Mutations in a minibinder against a Brassicaceae helical-domain protein

The surface covered by the binder is a patch of helices and adjoining loops on a Brassicaceae protein, the bifunctional inhibitor/plant lipid transfer protein/seed storage helical domain-containing protein. The binder is a helical minibinder of 90 residues. The structures and binding effects described here may be plausible, but all are computed and none is measured.

Target sequence: MAHPCGRTFLSALIQLVPCRPSVAPFSTLSPNMLCCAAIKTLGQPCLCVLAKGPPVAGVDRTLALQLPGKCSANFPPCDMLKVVKPVL

Starting binder sequence: SKFLNELNNYLQKPLLIMMEVIKENPDLTVEEVVKITNGQVDEEEREKFKDVIGGASEDLVIFLLKLYREDPEEFERKYEEFKAEVEANQ

Computed backbone of the complex, before any changes:
């Protein structure tokens, strides 16, 4: 079974580093070109797996989930309800 | 991509060194470990990536080491996968 990111977990996190300025808490910055390229390369399933993971310091999850729209990627929303259901 | 391969290669050895220091020094904070090992980072390579990640390479390493401290065995498994990927792309 292929990992949804098509690469290792650490490599996917590292690829998203250019996005950090645009997803910092209270940031108003638009994502730069490298960030948007990473979003489009990793794809929606990968980003959803990362969004379901542990909190990432310096990353506002709400802003991170808005990145595909800001990058003109037409990704459907992640199914966050399944994550909440297993916890309860 | 070529940039991702270069960034991964830049981080591979520093991450390994810092993980070893954390194992040998459980009383040090992650920030202290990064300070102790800072001289093992290639300054020319750091400058190469600075403009792209806005000086965030140190912050990324701190974040990754905090993940390591939270679950060392799982992180080591992820690190071995990462190392194999880096070596395959050389």
């Amino acid at each position: 079974m292929a990992h949804p990111c098509g690469r290792t977990f650490l490599s996917a996190l590292i690829q998203l580093v250019p996005c950090r300025p645009s997803v910092a808490p209270f940031s108003t910055l638009s994502p730069n070109m490298l960030c948007c390229a990473a979003i489009k390369t990793l794809g929606q399933p990968c980003l959803c797996v990362l969004a379901k993971g542990p909190p990432v310091a310096g990353v506002d999850r709400t802003l991170a989930l808005q990145l595909p729209g800001k990058c003109s990627a037409n990704f459907p929303p992640c199914d966050m309800l399944k994550v909440v259901k297993p916890v309860l | 991509s070529k940039f991702l391969n270069e960034l991964n290669n830049y981080l591979q050895k520093p991450l390994l060194i810092m993980m070893e220091v954390i194992k040998e020094n459980p009383d040090l904070t992650v920030e202290e470990v990064v300070k102790i090992t800072n001289g093992q980072v290639d300054e020319e390579e750091r400058e190469k990536f600075k403009d792209v990640i806005g000086g965030a390479s140190e912050d990324l390493v701190i974040f990754l080491l905090k993940l390591y401290r939270e679950d060392p065995e799982e992180f080591e498994r992820k690190y071995e996968e990462f190392k194999a990927e880096v070596e395959a792309n050389q």

Mutations are always in the binder. Each mutant is built on and compared with the baseline, the best design up to that point.

Leu4Met alters a helix 1 residue that lies against target Arg7 and Gln15. The prediction is that binding is sharply up, and the mutant becomes the baseline. The pose shifts, placing Met4 against target Pro18 and Leu34, while binder Leu7 moves from target Ile14 to Pro18 and binder Leu11 reaches target Val17. The gain may reflect this more hydrophobic seating of the helix rather than methionine itself.

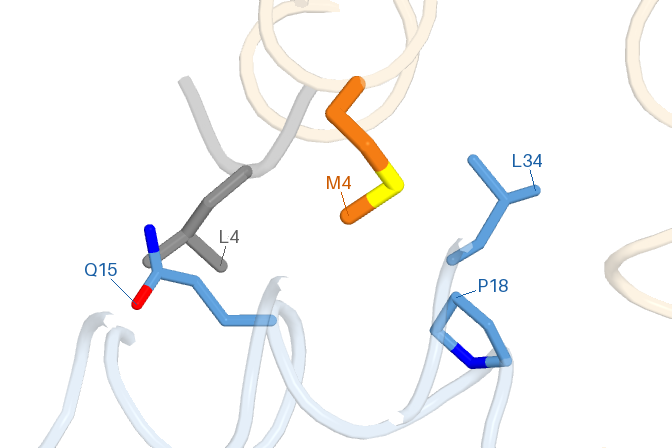
Leu4Met near target Gln15, Pro18 and Leu34, with the old binder laid onto the new pose (old side chain gray, new side chain orange, target residues blue). Each close-up shows one of several predicted models, with close polar atoms joined by dashes; only those that persist from model to model count as bonds in the text.

Consider next Lys78Gln, in helix 5, where the lysine rests on target Phe9. It is predicted to help binding and is carried forward. Gln78 and binder Glu74 now touch Leu88 at the target's C-terminus, while binder Glu81 leaves target Thr8. This exchange of contacts does not clearly explain the improvement.

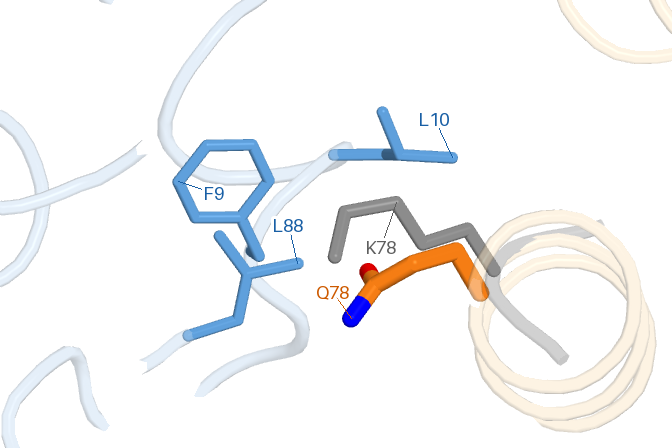
Lys78Gln with target Phe9, Leu10 and Leu88.

Ser1Leu, Val52Tyr, Gly55Trp and Gln78Leu are made together. In the baseline, Ser1 grazes target Leu34, Val52 meets target Pro18, Gly55 brushes target Arg20 and Gln78 touches target Leu88. The main point about this set is that it greatly weakens the predicted interaction, so it is dropped. Leu1 has no stable partner, Tyr52 moves to target Leu34, Trp55 lies on target Arg20, and Leu78 meets target Phe9 and Leu10. The bulky aromatics may disturb the fit, but no single mutation can be blamed.

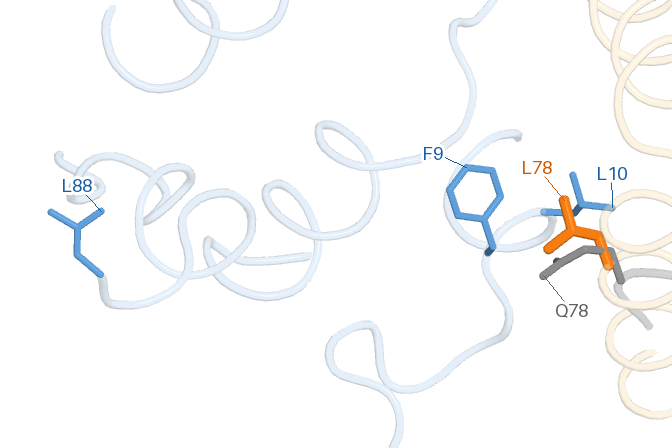
Gln78Leu with target Phe9, Leu10 and Leu88.

Met4Leu and Gln78Lys restore starting residues and are combined with Ser57Phe and Leu60Phe in helix 4. Beforehand, Met4 touches target Pro18 and Leu34, Gln78 touches target Leu88, Leu60 touches target Leu13, and Ser57 has no lasting contact. Here the prediction is that binding is up, and all four mutations enter the baseline. Phe60 spans target Leu13, Ile14 and Val17, whereas Phe57 stays free of steady contact. Leu4 settles against target Leu34, Ala37 and Ala38, and Lys78 returns to target Phe9. Target Arg20 gains hydrogen bonds to the backbone of binder Ile53 and Gly55, and contact with binder Ala56. Broader nonpolar coverage and a better-held arginine could both contribute, although the individual mutations are not separated.

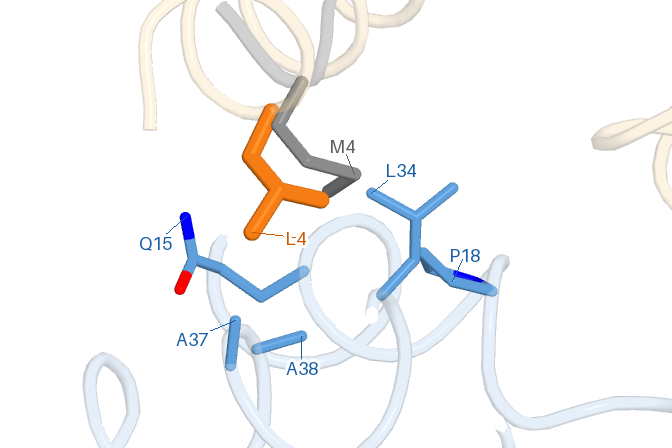
Met4Leu with target Gln15, Pro18, Leu34, Ala37 and Ala38.

Now take Leu11Gly, Gln12Leu, Phe63His and Glu81Ile. Leu11 covers target Ile14 and Val17, Gln12 only skims Ile14, Phe63 sits against target Phe9, Pro54, Pro55 and Val56, and Glu81 touches target Thr8. The combination is predicted to hurt binding severely and is discarded. No reliable pose emerges, so new contacts cannot be assigned. Removing a leucine side chain while making an aromatic contact more polar plausibly costs too much hydrophobic surface.

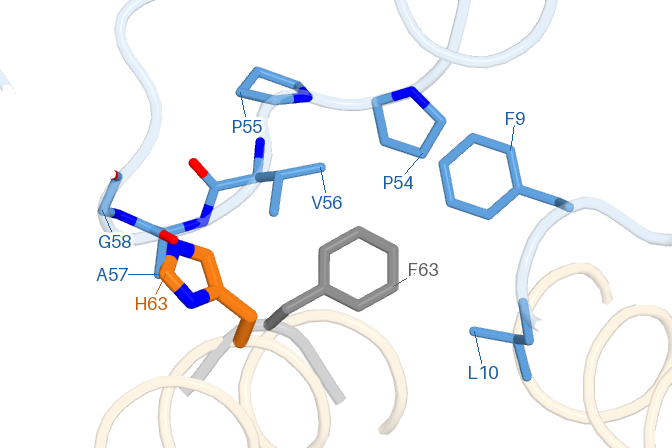
Phe63His with target Phe9, Leu10 and Pro54 to Gly58, the mutant laid onto the baseline pose.

Phe82Ala replaces a helix 5 ring that lies over target Leu10 and Ser11. What matters is that it greatly weakens the modelled interaction, and Phe82 is retained. Ala82 makes no stable target contact. Binder Phe63 also loses target Pro55 and Val56, and binder Glu85 loses its hydrogen bond to the backbone of target Thr8. The ring therefore seems both to cover the target and to position other parts of the interface.

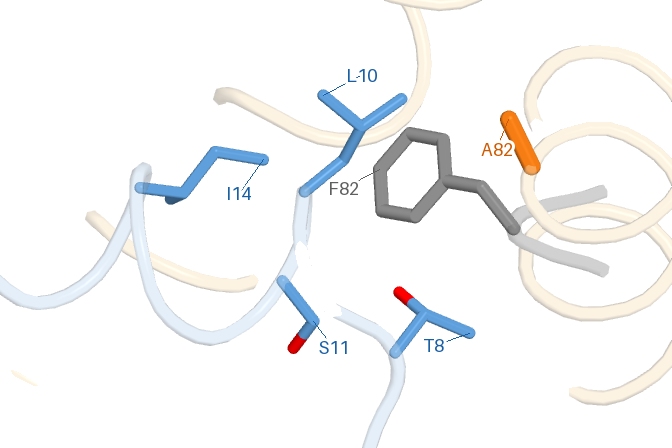
Phe82Ala with target Thr8, Leu10, Ser11 and Ile14.

Lys78Ser shortens the side chain that rests on target Phe9. The computed result is that binding is down, so the lysine stays. Ser78 and binder Glu74 touch target Leu88, and binder Arg77 hydrogen-bonds to its backbone. Meanwhile binder Leu4 loses target Leu34 and Ala37, and binder Phe60 loses target Leu13. Gln78 reaches Leu88 too, with the opposite outcome in an earlier baseline, so that contact appears to be a poor guide; the lost hydrophobic contacts may matter more.

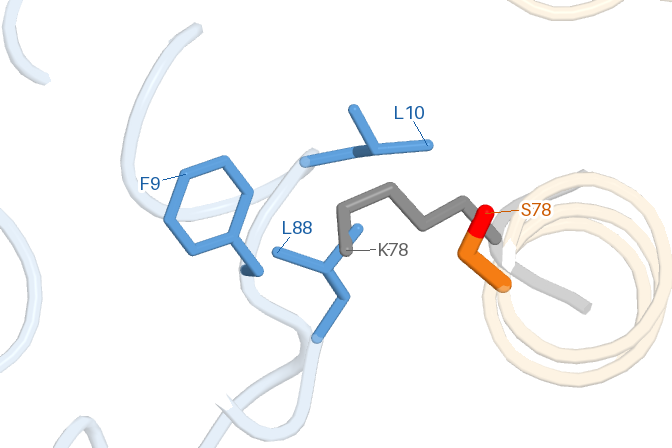
Lys78Ser with target Phe9, Leu10 and Leu88.

Consider Ala56Thr, Phe63Val, Phe82Gly and Glu85Asp together. Ala56 touches target Arg20, Phe63 meets target Phe9 and the Pro54 to Val56 loop, and Phe82 covers target Leu10 and Ser11. Glu85 lies along target Arg7 and Thr8, hydrogen-bonding to the side chain and backbone of Thr8 and to Ser11. The set is predicted to harm binding greatly and is not kept. The complex cannot be modelled with confidence. Given the result for Phe82Ala, losing that ring may be sufficient, though the other mutations could add to the damage.

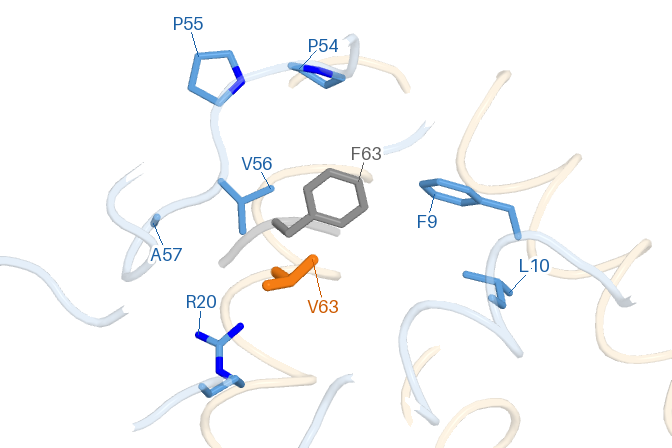
Phe63Val with target Phe9, Leu10, Arg20 and Pro54 to Ala57.

Glu85Arg reverses the charge of the residue that hydrogen-bonds to target Thr8 and Ser11. Its main effect is to weaken the predicted interaction substantially, leaving the baseline unchanged. Arg85 still touches target Arg7 and Thr8 and bonds to the backbone of target Gly6, but the original hydrogen bonds are gone. Their loss is a likely cause, perhaps compounded by a positive charge close to Arg7.

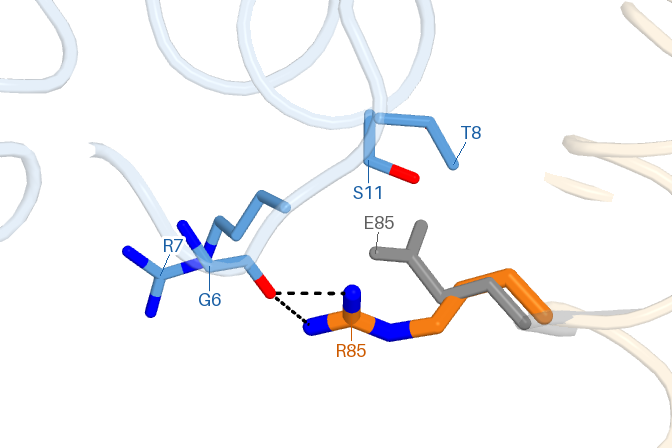
Glu85Arg with target Gly6, Arg7, Thr8 and Ser11.

Glu85Lys puts an amine in place of the same carboxylate beside target Arg7, Thr8 and Ser11. The prediction is that binding is far down, and the mutant is set aside. Lys85 retains only a packing contact with Thr8, and binder Phe63 slips off target Pro55 and Val56. Lysine cannot accept hydrogen bonds through its charged amine, which probably leaves it unable to stand in for glutamate.

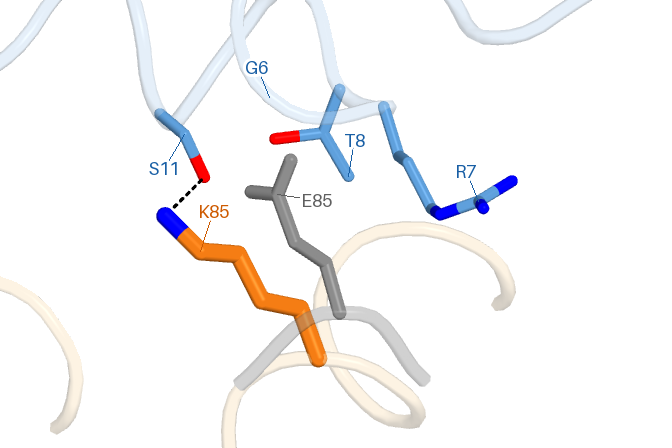
Glu85Lys with target Gly6, Arg7, Thr8 and Ser11.

Turn to Glu85Asp alone, which keeps the charge but shortens the side chain bonded to target Thr8 and Ser11. It is expected to hurt binding badly, so Glu85 remains. Asp85 keeps the bond to Ser11 and forms a salt bridge with target Arg7, yet no longer hydrogen-bonds to Thr8. Arginine, lysine and aspartate all lose the bonds to Thr8, suggesting that the reach and geometry of glutamate matter beyond its charge.

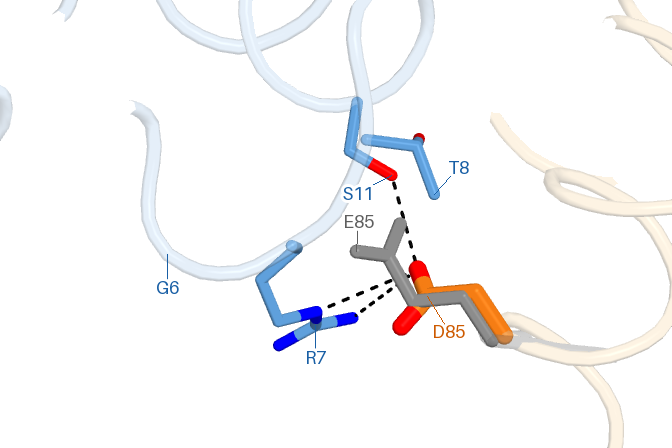
Glu85Asp with target Gly6, Arg7, Thr8 and Ser11.

Phe82Leu substitutes an aliphatic side chain for the ring over target Leu10 and Ser11. The key result is that it greatly weakens the computed interaction, and it is not adopted. Leu82 holds Leu10 but not Ser11, binder Phe60 loses target Leu13, and binder Phe63 loses target Pro55 and Val56. Together with the alanine mutant, this implies that the site needs the size or flat shape of the ring as well as hydrophobicity.

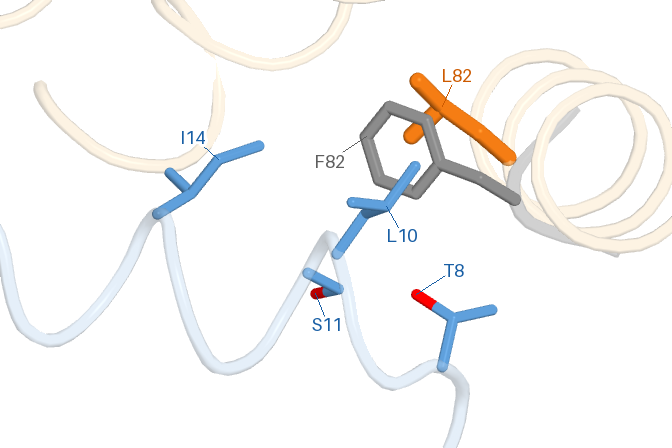
Phe82Leu with target Thr8, Leu10, Ser11 and Ile14.

Phe63Tyr adds a hydroxyl to the ring set against target Phe9, Pro54, Pro55 and Val56. In the prediction, binding is down, and Phe63 is kept. Tyr63 maintains contact with Phe9 and Pro54 but loses Pro55 and Val56, despite a new hydrogen bond elsewhere between binder Asn8 and target Gln15. The extra polar group probably fits poorly against this nonpolar loop.

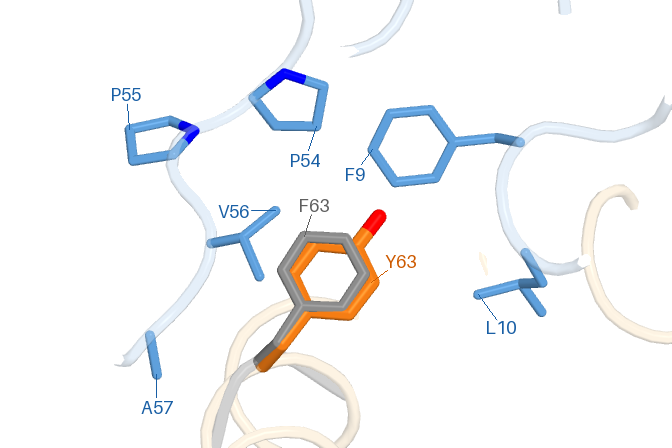
Phe63Tyr with target Phe9, Leu10 and Pro54 to Ala57.

Take Ala56Glu, Phe63Tyr, Glu81Asp and Phe82His in combination. Ala56 adjoins target Arg20, Phe63 meets target Phe9 and Pro54 to Val56, Glu81 touches target Thr8, and Phe82 covers target Leu10 and Ser11. The set is predicted to hurt binding severely and is abandoned. No dependable pose is obtained. The loss exceeds that from Phe63Tyr alone, so the other mutations presumably contribute, with the smaller, polar His82 a reasonable suspect.

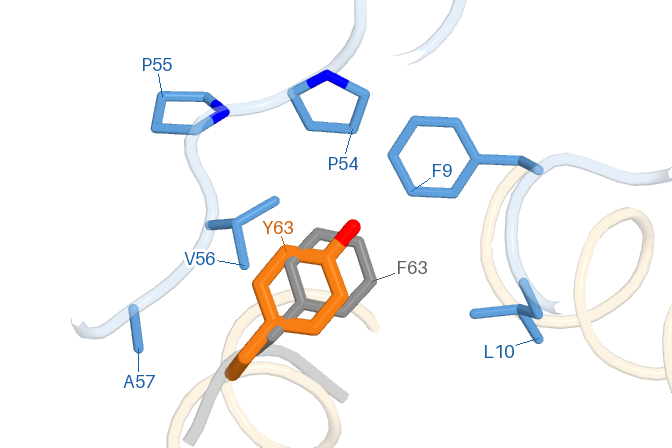
Phe63Tyr with target Phe9, Leu10 and Pro54 to Ala57, the mutant laid onto the baseline pose.

Glu81Met removes the charge from a helix 5 residue touching target Thr8. The point to note is that it leaves the predicted interaction essentially alone, and the baseline stands. Met81 also touches Thr8, and binder Asn8 gains a hydrogen bond to target Gln15. This position seems to provide simple packing, for which a carboxylate is unnecessary.

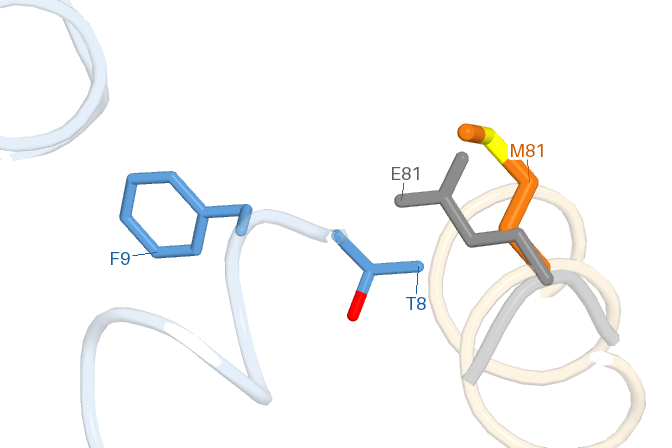
Glu81Met with target Thr8 and Phe9.

Asp59Thr changes a helix 4 residue that forms a salt bridge with target Arg20 and touches target Ala57. The prediction is that binding is sharply down, so Asp59 stays. Thr59 keeps the Ala57 contact but not the salt bridge, and binder Phe60 loses target Leu13. The charge pair probably helps hold this helix against the target.

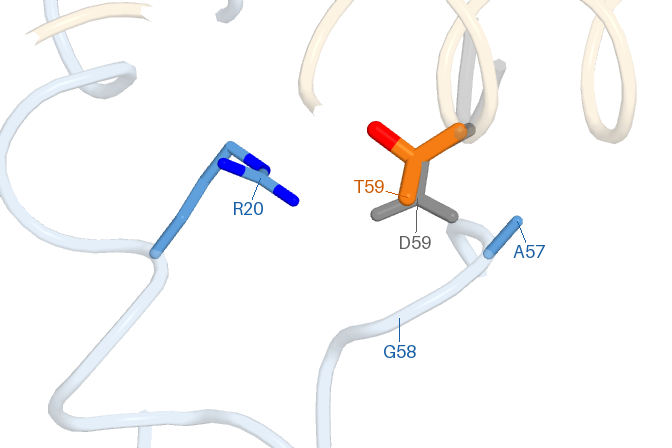
Asp59Thr with target Arg20, Ala57 and Gly58.

The best design overall is the mutant combining Met4Leu, Ser57Phe, Leu60Phe and Gln78Lys. Because positions 4 and 78 revert, it differs from the start only by Ser57Phe and Leu60Phe. It is predicted to bind far better than the starting design, with a confidently modelled interface.

Final binder sequence: SKFLNELNNYLQKPLLIMMEVIKENPDLTVEEVVKITNGQVDEEEREKFKDVIGGAFEDFVIFLLKLYREDPEEFERKYEEFKAEVEANQ

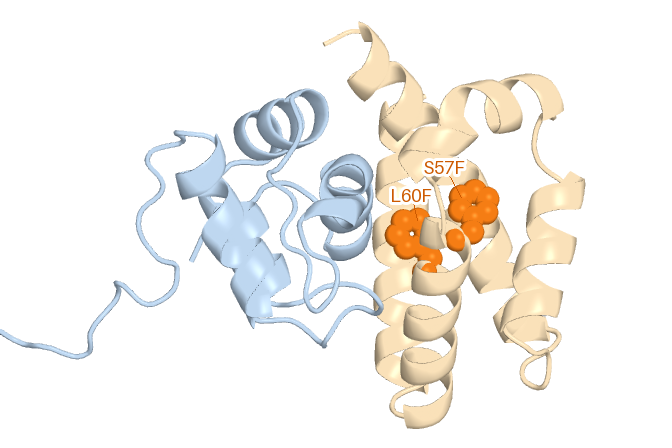
The whole final complex, with the target pale blue, the binder pale orange and side chains that differ from the start as orange spheres.

The predictions favor a hydrophobic interface secured by well-placed acidic residues. On the binder, they favor phenylalanine at 82 over target Leu10 and Ser11, and at 63 against target Phe9 and Pro54 to Val56. Phenylalanine at 60 covers target Leu13, Ile14 and Val17, although its benefit is not separated from that of Phe57. Nonpolar binder residues at 4, 7 and 11 extend the contact across target Leu34, Pro18 and Val17. Glutamate is preferred at binder position 85, where it can hydrogen-bond to target Thr8 and Ser11, and aspartate at 59, opposite target Arg20. Binder position 81 tolerates methionine, while the preference at 78 is less clear, with serine faring worse than lysine. The changes to avoid are shrinking Phe82, adding a hydroxyl to Phe63, shortening Glu85 or reversing its charge, and removing the carboxylate of Asp59.